Q: How does an antibody grip a mostly polar surface, where a helix runs into a loop and the hydrogen-bonding groups could just as well pair with water? The target is the nitrate reductase delta subunit from Cyanophyceae, possibly just one domain of it.

Target: MNLFSRQKADPQKIQTIKTWIGETFHLPSDIPISISQLTCTEPGCPPIETVISIMKTSTETYKIHKAVEEIQYHDISQLKN

Starting antibody Fv: VH: EVKLEESGGGLVQPGGSMKLSCAASGFTFSDYYFDWVRQSPEKGLEWVAEIRSKASNYAIHYAESVKGRFTVSRDDSKSSVYLQMNSLRAEDTGIYYCSGANAPYWGQGTLVTVSA VL: QVVLTQSPGIMSASPGEKVTITCSASSSVLAMYWFQQKPGTSPKLWIYSTNKLASGVPARFRGSGSGTSYSLTISRMEAEDAATYYCQQYDDDSATFGGGTKLEIK

This is the structural model for those sequences.
Amino acid sequence: MNLFSRQKADPQKIQTIKTWIGETFHLPSDIPISISQLTCTEPGCPPIETVISIMKTSTETYKIHKAVEEIQYHDISQLKN
Amino acid sequence: EVKLEESGGGLVQPGGSMKLSCAASGFTFSDYYFDWVRQSPEKGLEWVAEIRSKASNYAIHYAESVKGRFTVSRDDSKSSVYLQMNSLRAEDTGIYYCSGANAPYWGQGTLVTVSA
Amino acid sequence: QVVLTQSPGIMSASPGEKVTITCSASSSVLAMYWFQQKPGTSPKLWIYSTNKLASGVPARFRGSGSGTSYSLTISRMEAEDAATYYCQQYDDDSATFGGGTKLEIK
């Protein structure tokens, strides 16, 4: 594996996750959603996590301890609970 | 400019059938869920059905009052949502709205009158 | 099915008055949505996710609540706020609306 290679999340997967979030939280289409893949630094955390930010006057943030490409519908639908 | 436009309403006798259409523009239709919501003086606003995006395998849900009689569908290539209404009853009378792009956009509604 | 009961059914308020409209759910829900409707027009999404204002909604509006008890508050009534307000919830497979609250200006 090339340590300097940068993996770019598939734009279609990003849109799929945004669509799942909008449906799960019943968010109006004009509310910005940001999806980022970051290194998790918490104890016991896998090294890669996805951070979802729902942007309005106050931003709500969710973390999923998976790479973007590994996220499934169930990971998103469970966020509302 | 986002636009939703319902059509296909009218007068129909009890037991009859009618198909409503909702044409959408101004946003990426395939990314969003759509609702049918009806309104009458007696009941106010009443959710009827929802059809979700392709990403959610076009999942469909119905209000109990219409299950088995109404069918919601969508055609992403035509940016359109449909509501097939069968076995119509007087209590189905109302203005039918299409709500889309995850709820902020509503059409002007189409009137359905079920009367003998 | 979750039943939403709005209170009051009709109310009047003078300009500048604080207005509170309530929505009671028959069982616990995760979030409440509010719609504004004026005569001859379609409903408009007003508040989503319990306490978030939809685009273009004046800052005098506030949503609050949890569980079975939710409210819409107008800090200072204005004439343009006269409308019917509906609460709505989504459960896993369905949605329901409240019966509406007609808010009139004195």
């Amino acid at each position: 594996m090339n340590l300097f290679s940068r993996q770019k999340a598939d734009p279609q997967k990003i849109q799929t996750i945004k669509t799942w979030i909008g449906e799960t939280f019943h968010l109006p289409s004009d509310i910005p959603i940001s999806i980022s893949q970051l290194t998790c630094t918490e104890p016991g955390c896998p090294p890669i996590e996805t951070v979802i930010s729902i942007m309005k006057t106050s931003t709500e943030t969710y973390k999923i301890h998976k790479a973007v490409e590994e996220i499934q519908y169930h990971d998103i639908s469970q966020l509302k609970n | 400019e986002v636009k939703l436009e319902e059509s296909g309403g009218g007068l129909v006798q009890p037991g009859g059938s009618m198909k409503l259409s909702c044409a959408a523009s101004g946003f990426t239709f395939s990314d969003y869920y759509f609702d049918w919501v009806r309104q009458s003086p007696e009941k106010g606003l009443e959710w009827v059905a929802e059809i979700r995006s392709k990403a959610s395998n076009y999942a469909i849900h119905y209000a109990e009052s219409v299950k088995g009689r109404f069918t919601v569908s969508r055609d992403d290539s035509k940016s359109s949502v449909y509501l097939q209404m069968n076995s119509l009853r007087a209590e189905d009378t109302g203005i039918y709205y299409c709500s889309g792009a995850n709820a902020p956009y509503w059409g002007q509604g189409t009137l359905v009158t079920v009367s003998a | 099915q979750v039943v939403l009961t709005q209170s009051p059914g009709i109310m009047s308020a003078s300009p500048g008055e604080k207005v509170t409209i309530t929505c009671s759910a028959s069982s616990s829900v995760l979030a409440m949505y509010w719609f504004q409707q004026k005569p001859g027009t379609s409903p408009k999404l007003w508040i989503y996710s319990t306490n978030k204002l939809a685009s273009g909604v004046p800052a005098r509006f506030r949503g609050s609540g949890s569980g079975t008890s939710y409210s819409l508050t107008i800090s200072r009534m204005e004439a343009e706020d006269a409308a019917t307000y509906y609460c709505q919830q989504y459960d896993d497979d369905s949605a329901t609306f409240g019966g509406g609250t007609k808010l009139e200006i004195k």

A: It has to replace that water with well-placed partners. The structures and binding effects here are all computed, with none measured in a laboratory. Numbering is sequential along each chain; residues marked heavy or light are the antibody's, and the rest are the target's.

At the start, heavy CDR-H1 and CDR-H2 meet the helix around Gln15, Thr19 and Glu23. CDR-H3 and the light chain meet the loop from His26 to Ser29, and the light chain also reaches Lys80.

Q: Suppose the first round swaps heavy Ser56 to Met. Would the antibody be predicted to become a poorer binder?

A: Yes, a much poorer one, by prediction. This CDR-H2 serine hydrogen-bonds to Glu23, and the variant has no reliable pose. Methionine probably suits the spot badly because it adds bulk and offers the carboxylate no donor. The starting sequence remains the working design.

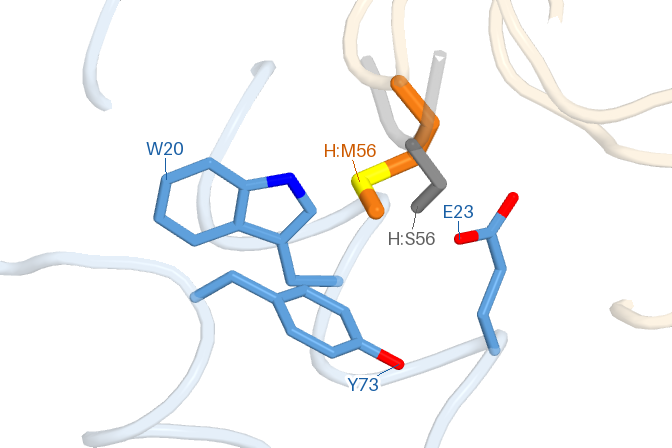
Heavy Ser56 to Met near Trp20, Glu23 and Tyr73, with the old side chain gray, the new one orange and target residues blue. Here and below, any dashes link polar atoms that lie close in one sampled model; some don't hold up in repeat predictions, and the text doesn't count them.

Q: Would heavy Asp31 to Tyr with light Tyr90 to Met be expected to raise or lower binding?

A: Lower it, the prediction suggests. Heavy Asp31, in CDR-H1, rests against Gln15 and hydrogen-bonds to it, while its backbone bonds to Thr19. Light Tyr90, in CDR-L3, lies against His26. The variant cannot be placed with confidence, and either swap could be responsible. Neither is kept.

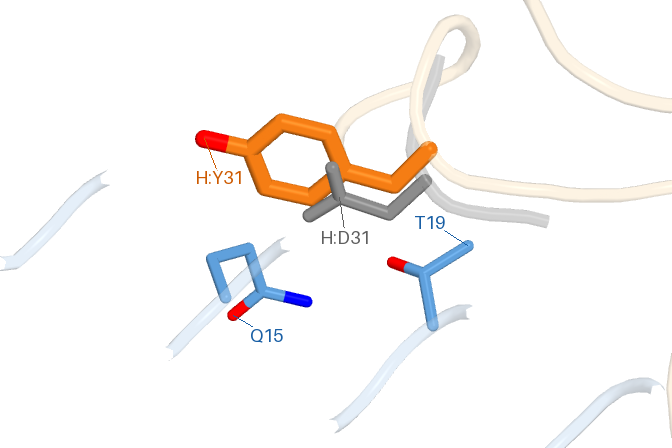
Heavy Asp31 to Tyr near Gln15 and Thr19, overlaid on the earlier pose.

Q: True or false: heavy Asp31 to Tyr with light Leu30 to Asp would be expected to favor binding.

A: False; the pair is predicted to disfavor it. Light Leu30, in CDR-L1, leans on Lys80, where an acid seems chemically reasonable. But heavy Asp31's link to Gln15 is disturbed again, and no dependable pose shows what either replacement does. Both are dropped.

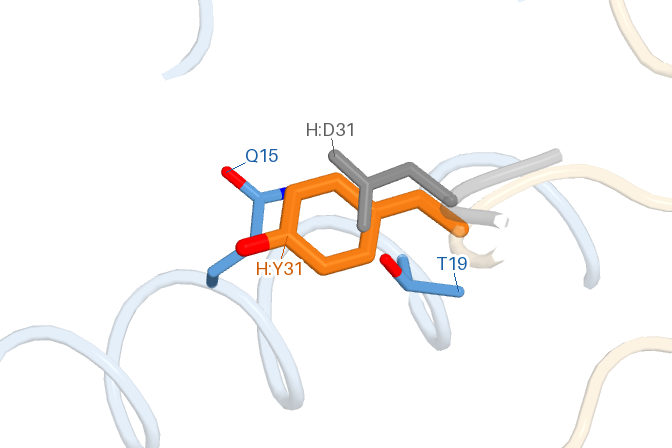
Heavy Asp31 to Tyr beside Gln15 and Thr19, superimposed on the earlier pose.

Q: Does heavy Ala101 to Gly compromise recognition?

A: Yes, predicted recognition suffers, so alanine stays. This CDR-H3 residue holds Ser29 through backbone hydrogen bonds. Glycine has the same backbone atoms, yet the pose becomes uncertain. Perhaps extra flexibility is costly while the loop relies on those bonds.

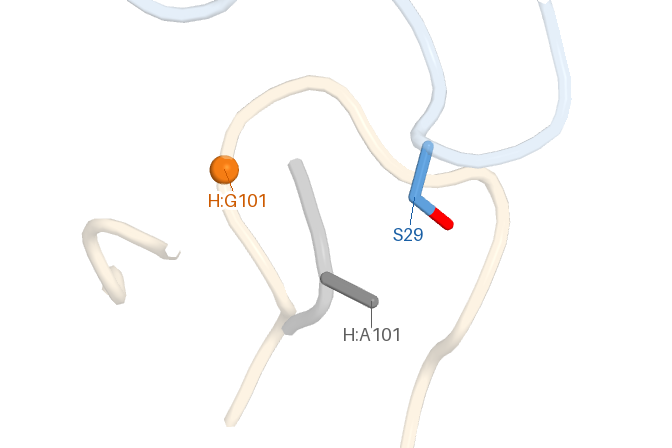
Heavy Ala101 to Gly near Ser29, overlaid on the earlier pose.

Q: Suppose heavy Pro104 to Ser and light Leu30 to Asp were present. Would predicted binding be poorer?

A: No, it is predicted to be better, and this becomes the working design. Proline in CDR-H3 sat against Pro28; serine instead hydrogen-bonds to Ser29's side chain and backbone. Unlike proline, it has a hydroxyl and a backbone NH to offer. Heavy Ala101 gives up its bonds to Ser29, and heavy Tyr33 gains one to His26. Light Asp30 touches Lys80 as leucine did, without a salt bridge. The contacts point toward the serine, though neither swap is tested alone.

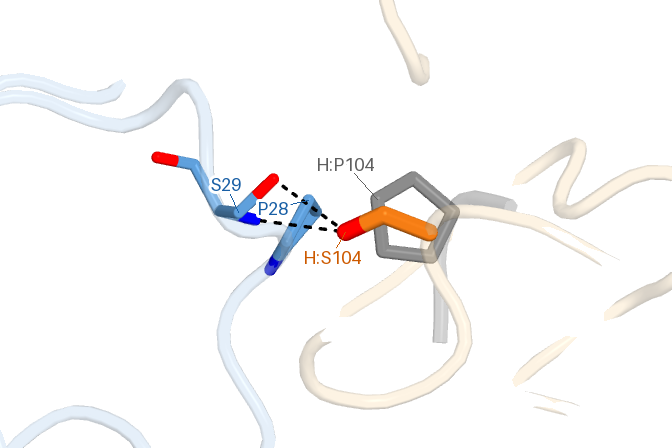
Heavy Pro104 to Ser beside Pro28 and Ser29.

Q: Relative to that working design, would heavy Asn102 to Asp with light Tyr33 to Phe be expected to raise or lower binding?

A: Lower it sharply, by prediction. Heavy Asn102 hydrogen-bonds to the backbone of Gly22 and Leu27. Light Tyr33 bonds to the backbone of Phe25 and lies against His26. Both swaps preserve shape but remove a donor, which may leave target carbonyls unpaired. No trustworthy pose emerges, and neither is kept.

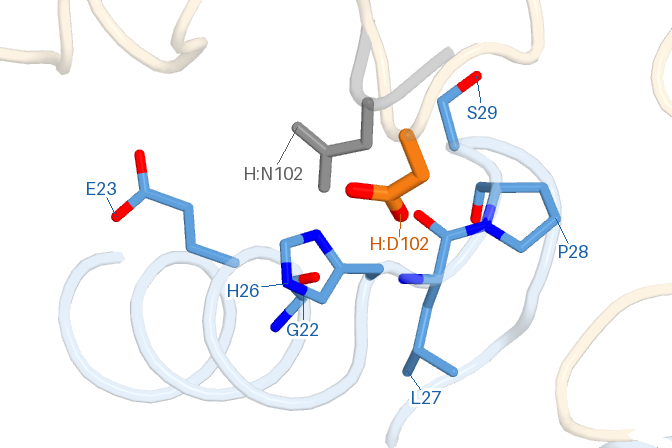
Heavy Asn102 to Asp near Gly22, Glu23 and Leu27, overlaid on the earlier pose.

Q: True or false: heavy Asp31 to Tyr with heavy Ser104 to Ala would be predicted to favor binding.

A: False; the prediction is far worse, and the pair is discarded. Alanine lacks the hydroxyl that serine offers Ser29, and tyrosine puts a large ring where a short acid met Gln15. The pose is unresolved, so their effects cannot be separated.

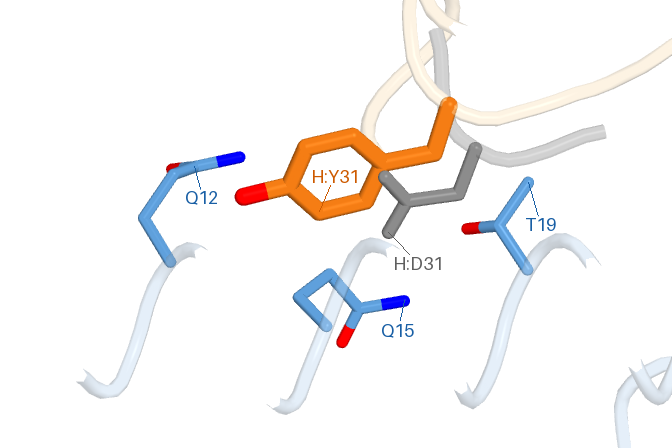
Heavy Asp31 to Tyr near Gln12, Gln15 and Thr19, superimposed on the earlier pose.

Q: Does heavy Asp31 to Tyr with heavy Ser104 to Gly compromise recognition?

A: Yes, severely in the prediction, again with no settled pose, so the working design stands. Glycine also lacks the hydroxyl and may loosen CDR-H3. Every variant with heavy Tyr31 has fared worse, which makes it suspect, but it has always had a companion swap.

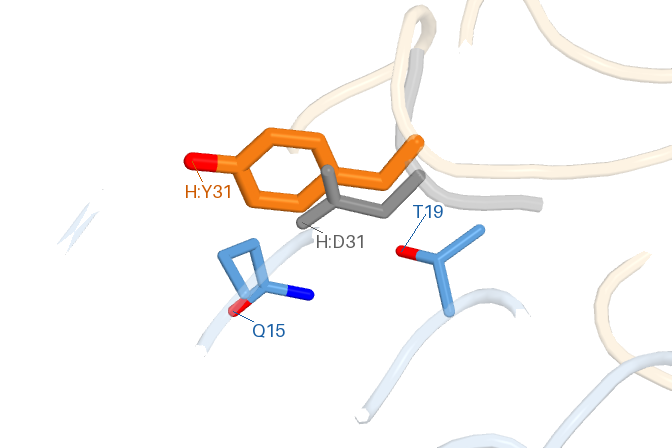
Heavy Asp31 to Tyr near Gln15 and Thr19, laid over the earlier pose.

Q: Suppose heavy Ala103 to Ile were present. Would the antibody be expected to become a poorer binder?

A: No, a better one is predicted, and isoleucine is carried forward. Alanine at this CDR-H3 position made no lasting contact, whereas isoleucine reaches Pro28. Covering that nonpolar ring with a branched hydrocarbon plausibly explains the gain, even though light Tyr48 loses touch with Leu27.

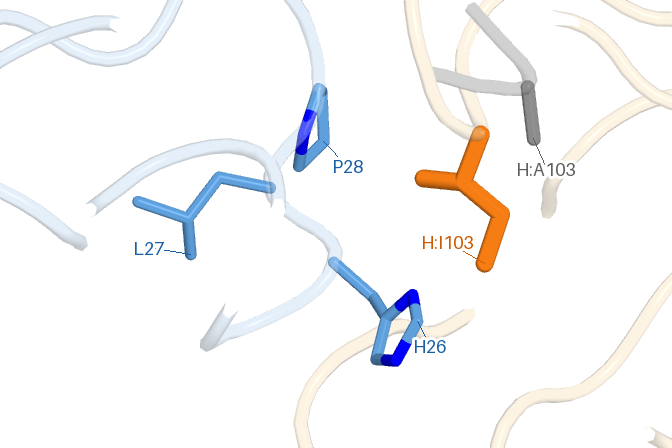
Heavy Ala103 to Ile beside His26, Leu27 and Pro28.

Q: Would heavy Asn102 to Ile with heavy Ile103 to Tyr be expected to raise or lower binding?

A: Lower it greatly, as modelled. The first swap removes the amide that bonds to the Gly22 and Leu27 backbone; the second may crowd Pro28 with a longer, flat side chain. Without a credible pose, both explanations remain guesses. Neither swap stays.

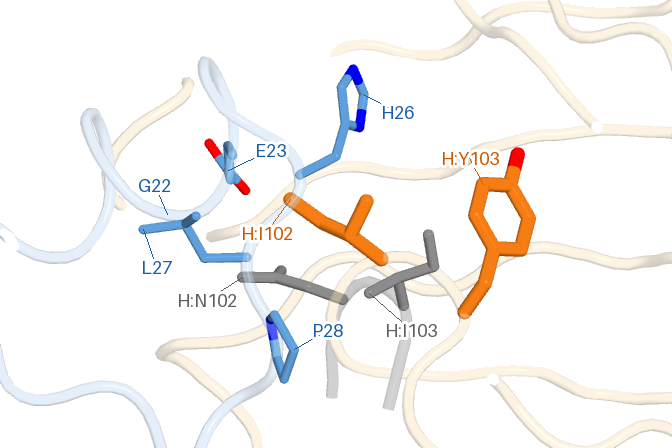
Heavy Asn102 to Ile and heavy Ile103 to Tyr near Gly22, Leu27 and Pro28, overlaid on the earlier pose.

Q: True or false: heavy Ala101 to Gly with light Ala31 to Asp would be expected to favor binding.

A: True, by prediction, and both enter the working design. Light Ala31, in CDR-L1, had no stable contact, while aspartate forms a salt bridge with Lys80. Heavy Gly101 only grazes the target loop, much as alanine did. Heavy Asn102 now touches Glu23 and heavy Tyr105 hydrogen-bonds to Ser29, though heavy Asp31 loses its backbone bond to Thr19.

Glycine alone hurt earlier. It may be tolerated now that heavy Ser104 holds Ser29, or the salt bridge may outweigh its cost.

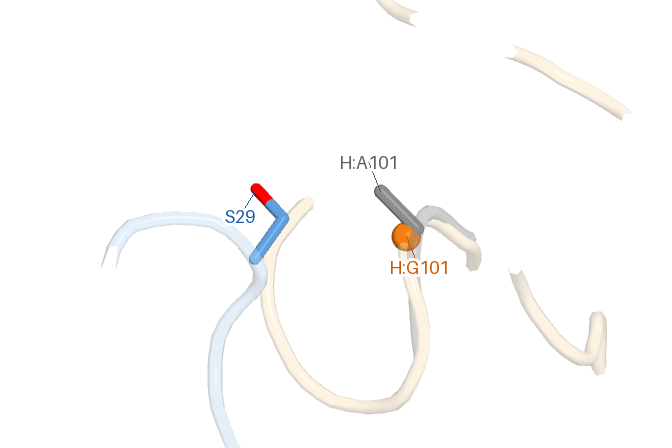
Heavy Ala101 to Gly near Ser29.

Q: Does heavy Tyr33 to Trp compromise recognition?

A: Yes, predicted recognition falls steeply, so tyrosine stays. Tryptophan in CDR-H1 still lies against Glu23 and His26, but the hydrogen bond to His26 disappears. Heavy Asn102 also loses its Gly22 bond and Glu23 contact. Heavy Asp31 regains Thr19 and heavy Ile103 reaches Leu27, evidently without making up the difference. The larger ring seems to disturb a close polar fit.

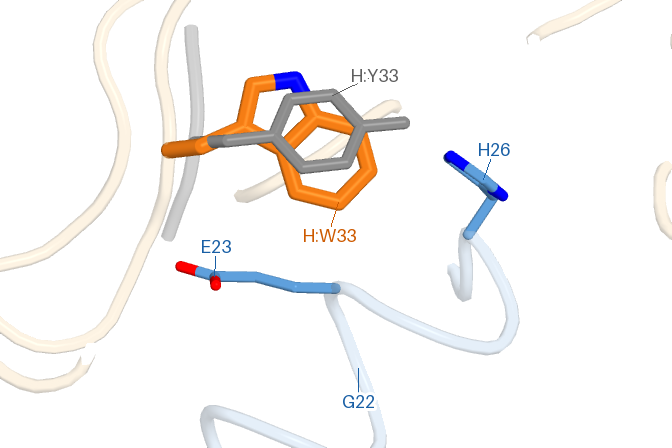
Heavy Tyr33 to Trp beside Gly22, Glu23 and His26.

Q: Suppose heavy Ser53 to Tyr and heavy Tyr105 to Ser were present. Would modelled binding be poorer?

A: Yes, far poorer in the prediction, and both are set aside. Heavy Ser53, in CDR-H2, bonds to Glu23 through its backbone and side chain, and heavy Tyr105 bonds to Ser29. Each swap keeps a hydroxyl but changes its reach, which may matter at either site. The variant yields no firm pose to check.

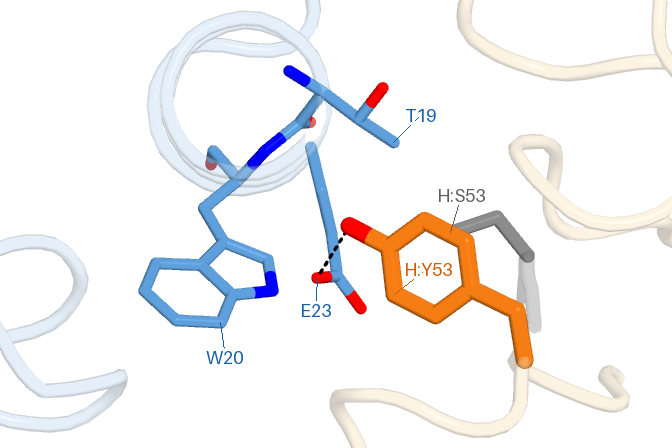
Heavy Ser53 to Tyr near Thr19, Trp20 and Glu23.

Q: Would heavy Ile103 to Thr with light Ser49 to Ile be predicted to raise or lower binding?

A: Lower it substantially, according to the prediction, so neither is adopted. The smaller, more polar threonine no longer holds Pro28. In CDR-L2, light Ile49 trades serine's hydrogen bond to Lys56 for packing against Lys56 and Pro28. The antibody shifts, gaining bonds to Glu23, His26 and Tyr73 while heavy Asp31 leaves Gln15 and heavy Tyr32 leaves Ser29. Either swap could drive that movement.

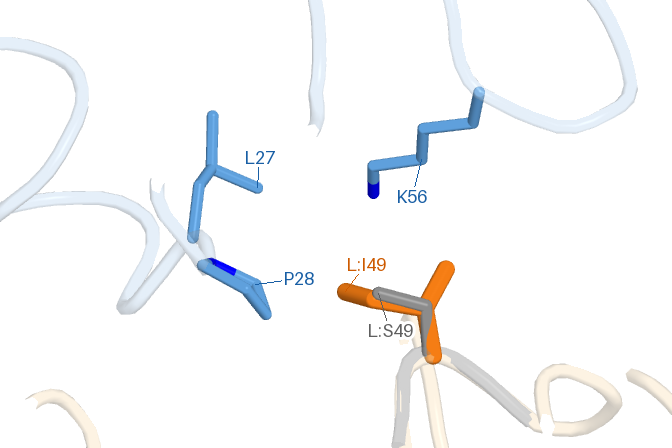
Light Ser49 to Ile near Leu27, Pro28 and Lys56, with the earlier antibody laid onto the new pose.

Q: True or false: heavy Ile103 to Ser with light Asp31 to Ser would be expected to favor binding.

A: False; it is predicted to disfavor binding strongly, and both are rejected. Neither serine keeps a steady contact, so the Pro28 packing and the Lys80 salt bridge vanish together. Heavy Asn102 also leaves Glu23, while heavy Asp31 recovers its Thr19 bond. Serine is probably too short for either job.

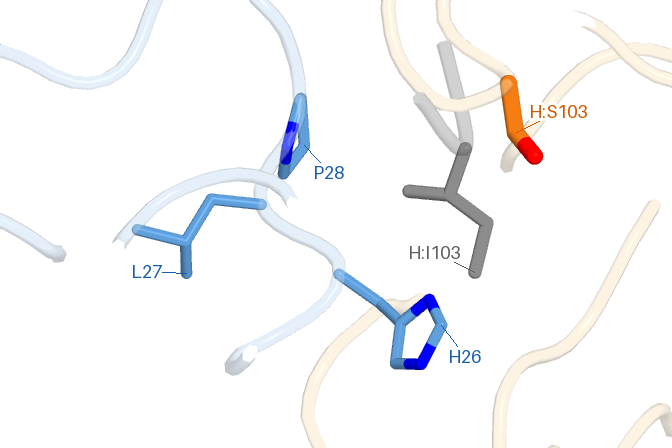
Heavy Ile103 to Ser beside His26, Leu27 and Pro28.

Q: Which design comes out best overall?

A: The one carrying heavy Ala101 to Gly, Ala103 to Ile and Pro104 to Ser, with light Leu30 to Asp and Ala31 to Asp. It is predicted to bind far better than the start, with a confidently modelled interface.

Its sequence: VH: EVKLEESGGGLVQPGGSMKLSCAASGFTFSDYYFDWVRQSPEKGLEWVAEIRSKASNYAIHYAESVKGRFTVSRDDSKSSVYLQMNSLRAEDTGIYYCSGGNISYWGQGTLVTVSA VL: QVVLTQSPGIMSASPGEKVTITCSASSSVDDMYWFQQKPGTSPKLWIYSTNKLASGVPARFRGSGSGTSYSLTISRMEAEDAATYYCQQYDDDSATFGGGTKLEIK

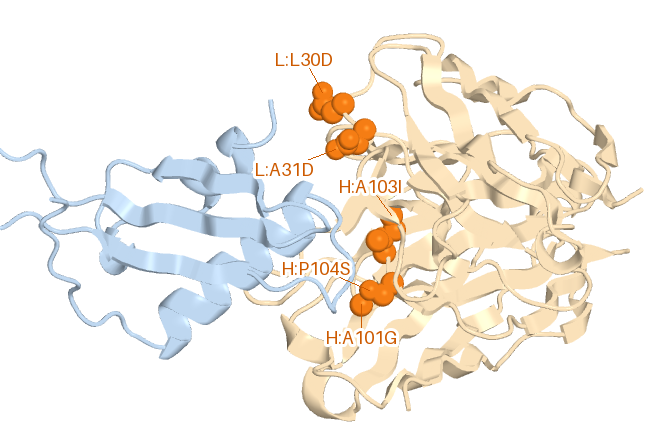
The whole final complex, with the target pale blue, the antibody pale orange and side chains that differ from the start as orange spheres.

Q: What does this target want from a binder?

A: The predictions favor small hydroxyl residues facing Glu23, at heavy 53 and 56, and tyrosine at heavy 33 against His26. They favor a branched hydrophobic residue at heavy 103 over Pro28. With less certainty, because the evidence comes from paired swaps, they favor donors for the target backbone at heavy Asn102 and light Tyr33, heavy Ser104 and Tyr105 at Ser29, light Ser49 at Lys56, and aspartates at heavy 31 for Gln15 and light 31 for Lys80.

They argue against adding bulk along the helix, stripping donors from the loop contacts, or putting a small polar residue over Pro28. Glycine at heavy 101 depends on its company and is best avoided as a lone change to the starting sequence.